Editing a nanobody against a minor capsid protein

The target is a minor capsid protein, or possibly one domain of it. Its binding site combines a set of strands with a neighboring helix and loops, and carries both hydrophobic and charged side chains.

Target sequence: MRYNKRVSFSKETKGSYNPKTSKYDVKEQVYNEVPCNISPLSPQRTNLEYGDVTKDINVIRLNGYFEPQVTHAYIKGVKHIITKRIDYEHDTVFYAEEVK

Starting nanobody: QVQLQESGGGLVQPGGSLRLSCAASGFTISNAVMSWVRQAPGEGREWVSSIAAYSDDTFYAKSVKGRFTIARDNVKNTLYLLMDSLKSDDTAVYYCAKTTFLRTLRAESWGQGTQVTVSS

Co-folded model of the target and the binder:
Amino acid sequence: MRYNKRVSFSKETKGSYNPKTSKYDVKEQVYNEVPCNISPLSPQRTNLEYGDVTKDINVIRLNGYFEPQVTHAYIKGVKHIITKRIDYEHDTVFYAEEVK
Amino acid sequence: QVQLQESGGGLVQPGGSLRLSCAASGFTISNAVMSWVRQAPGEGREWVSSIAAYSDDTFYAKSVKGRFTIARDNVKNTLYLLMDSLKSDDTAVYYCAKTTFLRTLRAESWGQGTQVTVSS
């Protein structure tokens, strides 16, 4: 398996409510340019007989355990929502879906 | 073992409101994509709403956007669907689902469903 791609991650958390904007402040911690393998989830698996939504799902495989907790991934600058994290004995895998 | 139990359905007049609950066990609800899916009598299943794993990002079918709100309570390990401005077209069995993907009818686990009936 080759780890010749790069992904950046962020952890977004809600901060304090800001009454001036009527919004919660967003806190962000960023982890840039992490080496990875990126592959699309197969179209057959996303178009199973009960599924009626076709989405591009990316499988992001890291070469090693990734200790930080993260919420989003950026692939070529495109923001993705992490939908699943799997920590194997020696590596971490993320499933990520593009934000429209 | 993953278990999902819906509650809060019932009979309501058009324009009314309901809050559905889905108690989850066997996993931490904030670590999974959670979805609501509904099925009207004689119809196929229709995706209603999803909330992302790890974040507060939410998604809604066009037919319910602006009227329904998905939320979760991580302390109680419970998913909610707040339904406002209910219409007769919202009559269905509502299922809570643990899914891997947003906006999908494919679930790892399903609840048993709760009936919502909107009728005058």
């Amino acid at each position: 398996m080759r780890y010749n791609k790069r992904v950046s991650f962020s952890k977004e958390t809600k901060g304090s409510y800001n009454p001036k904007t009527s919004k919660y402040d967003v806190k962000e911690q960023v982890y840039n340019e992490v080496p990875c393998n990126i592959s699309p989830l197969s179209p057959q698996r996303t178009n199973l007989e009960y599924g009626d939504v076709t989405k591009d799902i990316n499988v992001i495989r890291l070469n090693g355990y990734f200790e930080p907790q993260v919420t989003h991934a950026y692939i070529k600058g495109v923001k993705h929502i992490i939908t699943k994290r799997i920590d194997y004995e020696h590596d971490t895998v993320f499933y990520a879906e593009e934000v429209k | 073992q993953v278990q999902l139990q819906e509650s809060g359905g019932g009979l309501v007049q058009p324009g009314g409101s309901l809050r559905l609950s889905c108690a989850a066990s066997g996993f931490t609800i904030s670590n999974a994509v959670m979805s609501w899916v509904r099925q009207a009598p004689g119809e196929g299943r229709e995706w209603v709403s999803s909330i992302a794993a790890y974040s507060d990002d939410t998604f809604y079918a066009k037919s319910v956007k602006g009227r329904f709100t998905i939320a979760r309570d991580n302390v109680k390990n419970t998913l909610y669907l707040l339904m406002d401005s209910l219409k007769s077209d919202d009559t269905a069995v509502y299922y809570c689902a643990k899914t891997t993907f947003l906006r999908t009818l494919r679930a790892e686990s399903w609840g048993q469903g709760t009936q919502v009936t909107v009728s005058s």

Residues are numbered sequentially along each chain, without an antibody numbering scheme. Every structure here, and every gain, loss or unchanged result, is computed rather than measured. Each mutant is made from and compared with the template, the best design so far.

The first mutant combines Phe101Asn, Arg103Tyr and Glu108Trp in the binding loop CDR3, and predicted affinity decreases sharply. In the template, Phe101 lies against target Leu41, Ile57 and Tyr95, Arg103 touches target Val53, and Glu108 forms a salt bridge with target Lys84. The mutant cannot be placed reliably, and no single edit can be blamed.

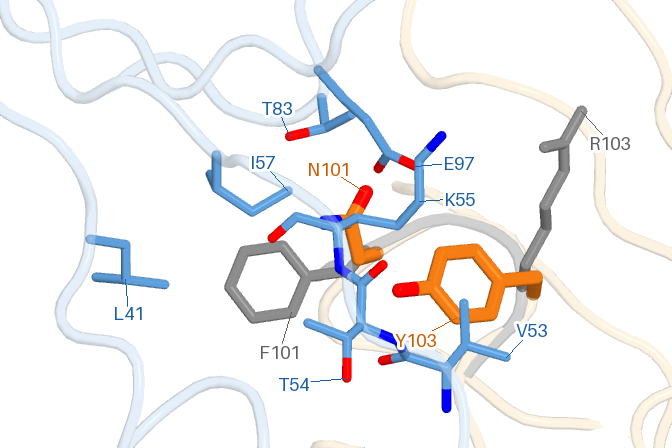
Phe101Asn and Arg103Tyr overlaid on the template's pose, with old side chains gray, new ones orange and target residues, including Leu41, Val53 and Ile57, blue. In every panel, a dashed line is a polar contact in that particular model; a bond that most other predictions lack is treated as absent in the text.

Arg106Asp, also in CDR3, leaves predicted affinity about the same. The position loses its contact with target Leu48, while binder Trp47 and Leu105 reach target Tyr50 and Glu49, respectively. These changes may offset each other. The template keeps arginine.

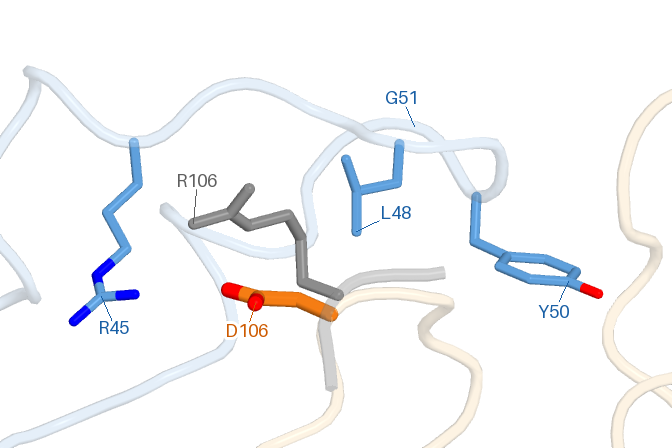
Arg106Asp near target Arg45, Leu48 and Tyr50.

In CDR2, Ser55Gln is predicted to destabilize the complex greatly. Serine rests against target Thr71, and the longer glutamine may not fit there, though the modelled complex is too uncertain to confirm this.

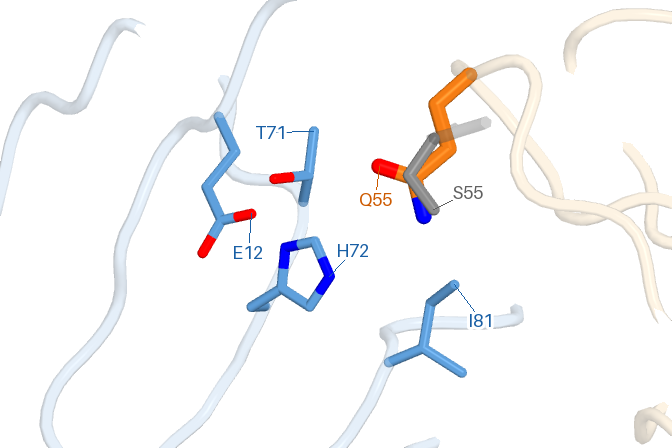
Ser55Gln beside target Thr71 and His72.

Phe101His gives a poorer predicted binder, with no dependable binding geometry. Histidine keeps an aromatic ring but is more polar, which probably suits the hydrophobic patch at target Leu41 and Ile57 less well.

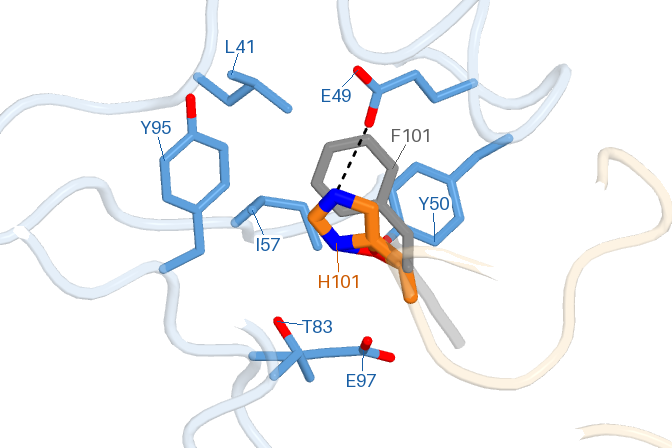
Phe101His among target Leu41, Ile57 and Tyr95.

The CDR2 edit Ala53Pro is predicted to boost binding. Both residues sit against target Thr83, and binder Leu102 now also touches target Ile81. Yet binder Thr100 loses its backbone hydrogen bond to target Thr83, Phe101 leaves target Tyr95, and the Glu108 salt bridge breaks. The contacts alone do not explain the gain; proline may hold the loop in a useful shape. This mutant becomes the template.

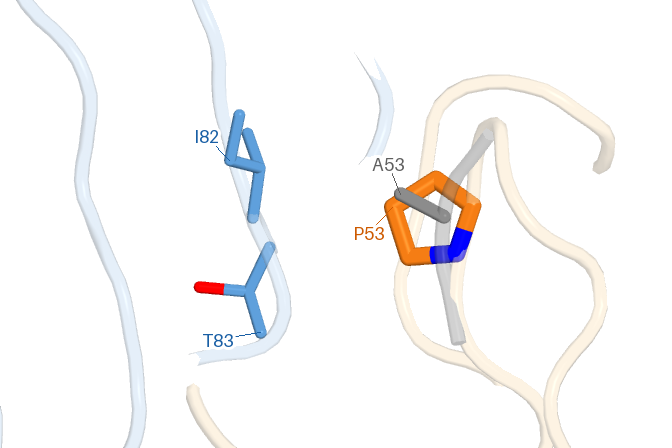
Ala53Pro next to target Ile82 and Thr83.

With Asp57Thr and Phe59Leu in CDR2 and Leu102Thr in CDR3, predicted affinity increases. Position 57 gives up a hydrogen bond to target His72 but stays against target Ile81, while position 59 moves from Ile81 to target Val99. Thr102 sheds leucine's contacts with target Ile81 and Thr83, keeps the backbone hydrogen bond to target Glu97, and adds a side-chain bond to it. Binder Thr100 regains its bond to Thr83, and both it and Phe101 meet target Tyr95. A hydroxyl is a natural partner for a carboxylate, but the credit belongs to the set, and all three edits are carried forward.

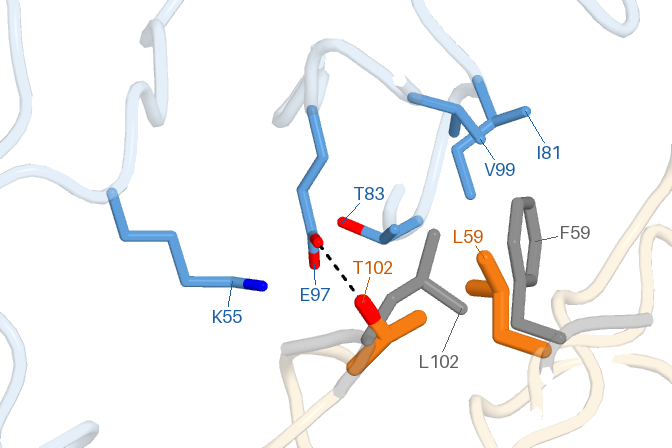
Leu102Thr and Phe59Leu with target Ile81, Glu97 and Val99.

Tyr54Leu, in CDR2, is expected to make a much weaker binder. Tyrosine spreads across target Thr71, Ile82, Lys84 and Arg85 and hydrogen bonds to the Arg85 backbone. Leucine, with neither ring nor hydroxyl, touches only target Gln69. A new bond from binder Thr57 to target His72 apparently cannot compensate.

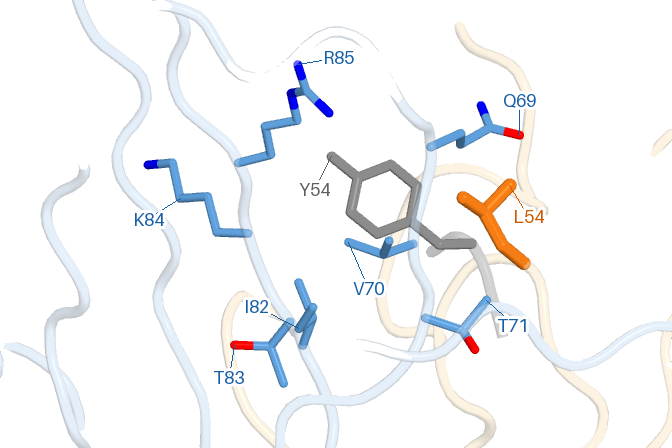
Tyr54Leu amid target Gln69, Thr71, Ile82 and Arg85.

Ser55Ile is predicted to diminish binding. Isoleucine touches target His72 as well as Thr71, but neighboring binder Tyr54 loses its hydrogen bond and its contacts with target Ile82 and Lys84. A local gain seems to come at the cost of a more valuable neighbor.

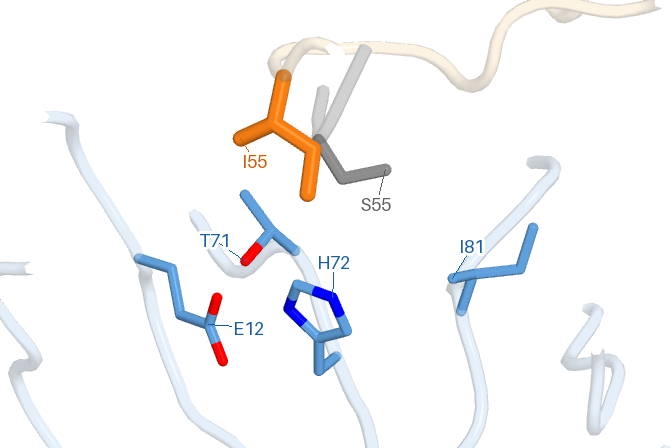
Ser55Ile beside target Thr71 and His72.

Together, Tyr54Thr, Leu59Trp and Phe101Gly yield a far poorer predicted binder, whose position on the target is unresolved. Removing two aromatic side chains with broad contacts is a plausible cause, although a bulky tryptophan near target Val99 may contribute.

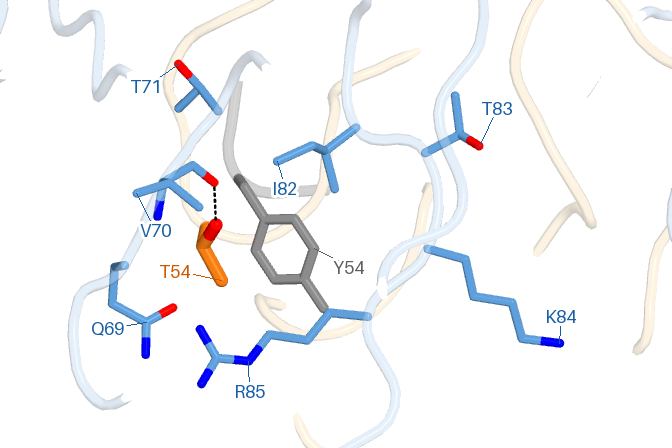
Tyr54Thr with target Thr71, Ile82, Lys84 and Arg85.

With Ser55Thr, predicted affinity decreases steeply, and no trustworthy arrangement of the complex emerges. Threonine adds only a methyl group beside target Thr71. Glutamine, isoleucine and threonine all trail serine, suggesting that the position needs a small residue, though size does not explain why isoleucine suffers least.

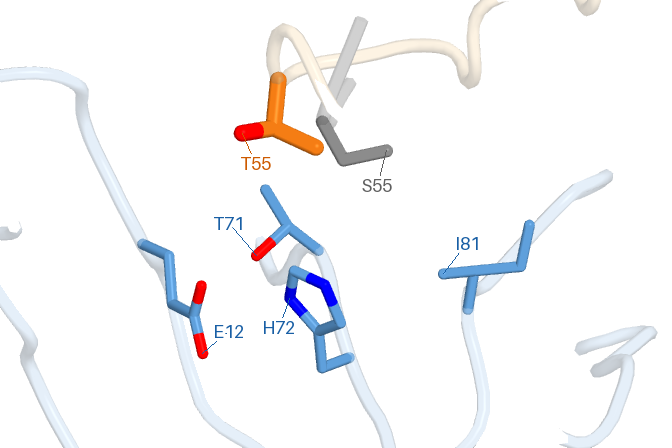
Ser55Thr near target Thr71, His72 and Ile81.

Ala52Tyr, in CDR2, is predicted to destabilize the complex severely. Alanine only grazes target Ile81, whereas tyrosine contacts target Ile81, Thr83 and Glu97 and hydrogen bonds to the glutamate. These added contacts do not account for the loss. The ring may crowd an area already served by binder Thr102.

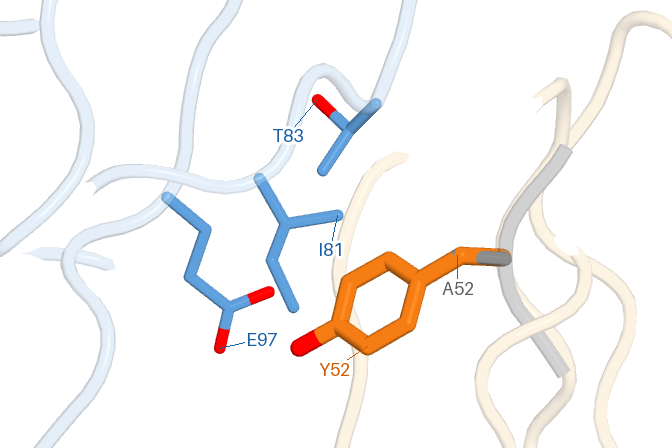
Ala52Tyr with target Ile81, Thr83 and Glu97.

Combining Pro53Ala, Leu59Phe and Thr102Leu is predicted to diminish binding greatly. These reversions leave Thr57 as the only change from the start. Ala53 still touches target Thr83, Phe59 returns to target Ile81, and Leu102 cannot make the side-chain bond to target Glu97. Binder Thr100 also leaves target Tyr95. The result supports Pro53, Leu59 and Thr102 as a group.

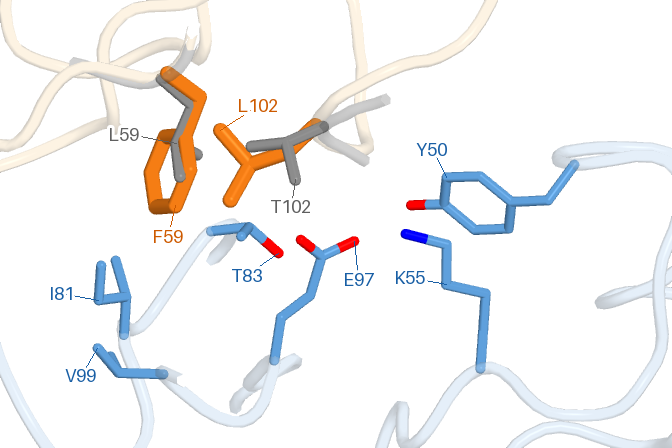
Thr102Leu and Leu59Phe near target Ile81, Glu97 and Val99.

The mutant with Leu59Tyr, Thr102Ser and the CDR3 edit Leu105Ile is expected to be a far weaker binder. Serine preserves the hydrogen bonds to target Glu97 but not the packing against it. Tyr59 trades target Val99 for a glancing contact with Ile81, Ile105 finds no lasting partner, and binder Arg106 stops packing against target Leu48. Keeping hydrogen bonds seems insufficient when the surrounding fit loosens.

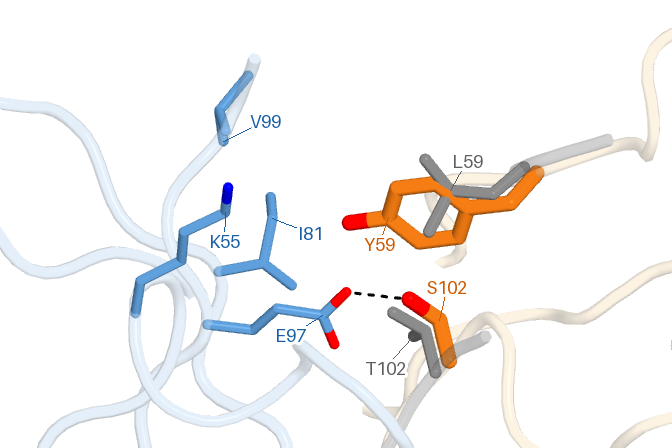
Thr102Ser and Leu59Tyr with target Ile81, Glu97 and Val99.

Predicted affinity decreases with Phe101Ile. In this template the ring reaches target Leu41, Glu49, Tyr50, Ile57 and Tyr95, of which isoleucine retains only Ile57. Binder Thr104 also loses its hydrogen bond to the Glu49 backbone, although the Glu108 salt bridge returns. Alongside the histidine result, this suggests that the patch prefers a side chain both broad and nonpolar.

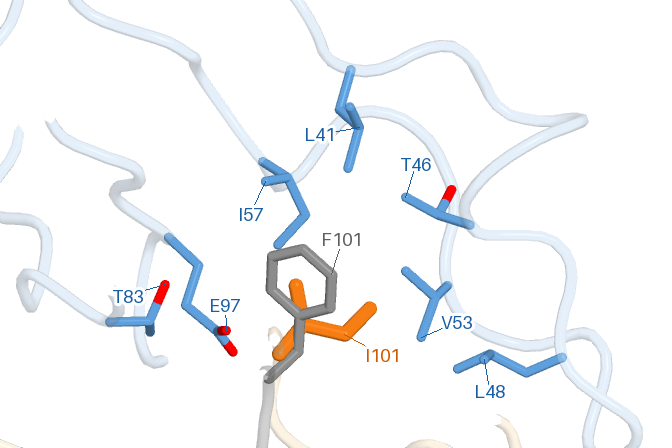
Phe101Ile near target Leu41 and Ile57.

Thr102Ile makes a poorer predicted binder. Isoleucine keeps the packing and backbone bond to target Glu97 and adds contact with target Ile81, but loses the side-chain hydrogen bond. Since both residues branch at the same carbon, this single edit points to the value of the hydroxyl.

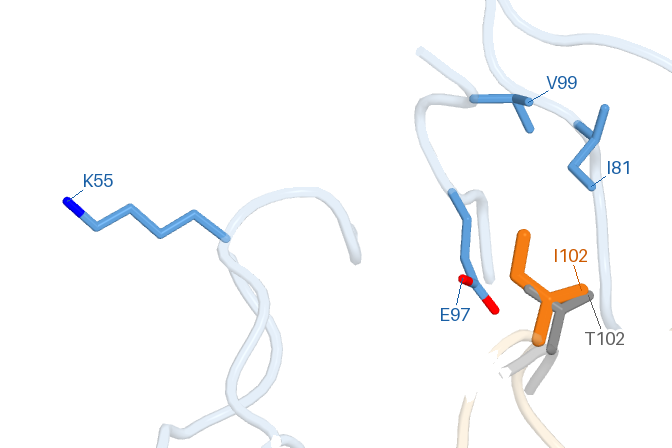
Thr102Ile beside target Ile81 and Glu97.

Ala52Arg, Thr102Leu and Arg106Glu are together predicted to destabilize the complex strongly. The edits put bulk near target Ile81, remove the hydroxyl facing target Glu97, and bring a negative charge toward target Glu49. Any of these could hurt, but the mutant's placement is too doubtful to reveal its contacts.

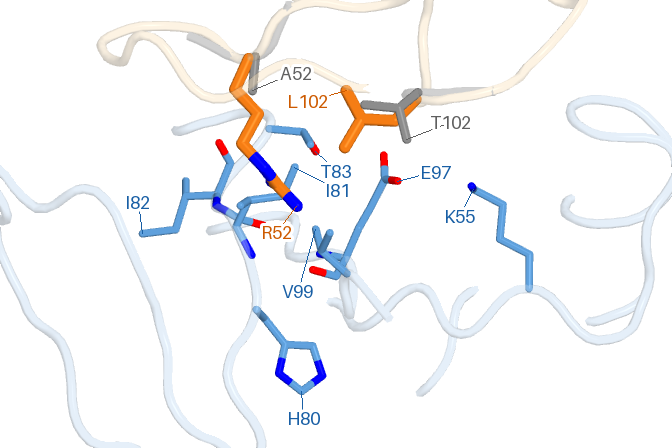
Thr102Leu and Ala52Arg overlaid on the template's pose, with target Ile81, Thr83 and Glu97.

Arg106Leu is predicted to stabilize the complex. Leucine gives up arginine's hydrogen bond to the backbone of target Leu48 but still lies against Leu48 and Glu49 in the helix, and binder Thr100 gains a hydrogen bond to target Arg45. A compact nonpolar side chain may cover this surface while avoiding a positive charge near Arg45. Aspartate, which made little difference in the starting design, also removed that charge but lost the packing. Leu106 is kept.

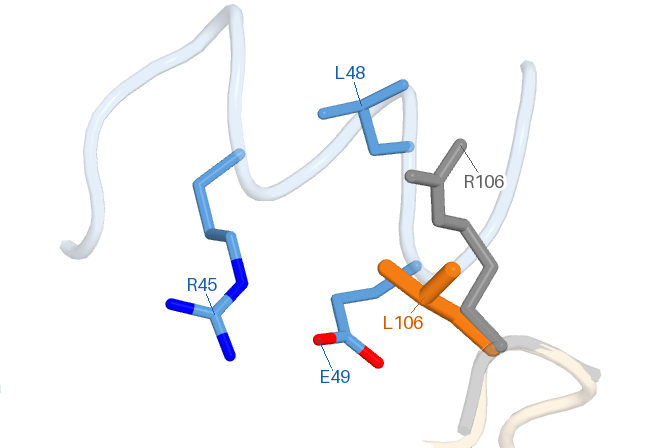
Arg106Leu with target Arg45, Leu48 and Glu49.

The best design overall carries Ala53Pro, Asp57Thr, Phe59Leu, Leu102Thr and Arg106Leu. It is a far better predicted binder than the start, and its interface is modelled with confidence.

Final sequence: QVQLQESGGGLVQPGGSLRLSCAASGFTISNAVMSWVRQAPGEGREWVSSIAPYSDTTLYAKSVKGRFTIARDNVKNTLYLLMDSLKSDDTAVYYCAKTTFTRTLLAESWGQGTQVTVSS

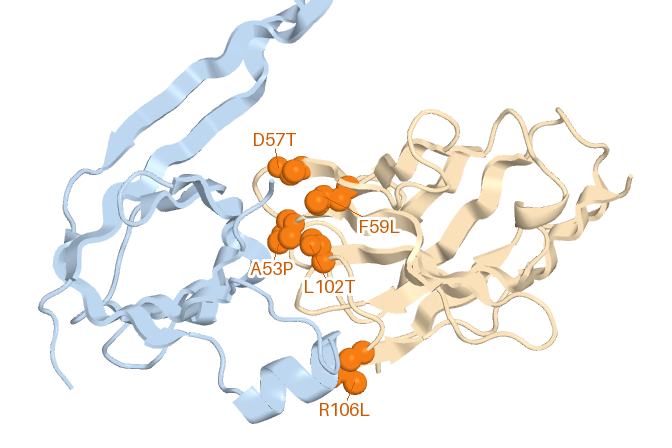
The final complex, with the target pale blue, the binder pale orange and side chains that differ from the start as orange spheres.

For this target, the predictions favor two aromatic anchors on the binder: Tyr54 against the strands around target Ile82 and Arg85, and Phe101 on the patch formed by target Leu41, Ile57 and Tyr95. They favor threonine at binder position 102, which both touches and hydrogen bonds to target Glu97, and leucine at 106 against the helix. Binder Pro53 is preferred beside target Thr83, while Thr57 and Leu59 have support only in combination with other edits. Binder Thr100 and Thr104 add hydrogen bonds in the model. The predictions argue against enlarging binder Ala52 or Ser55, replacing either anchor, or removing the hydroxyl at 102, even when the replacement makes new contacts.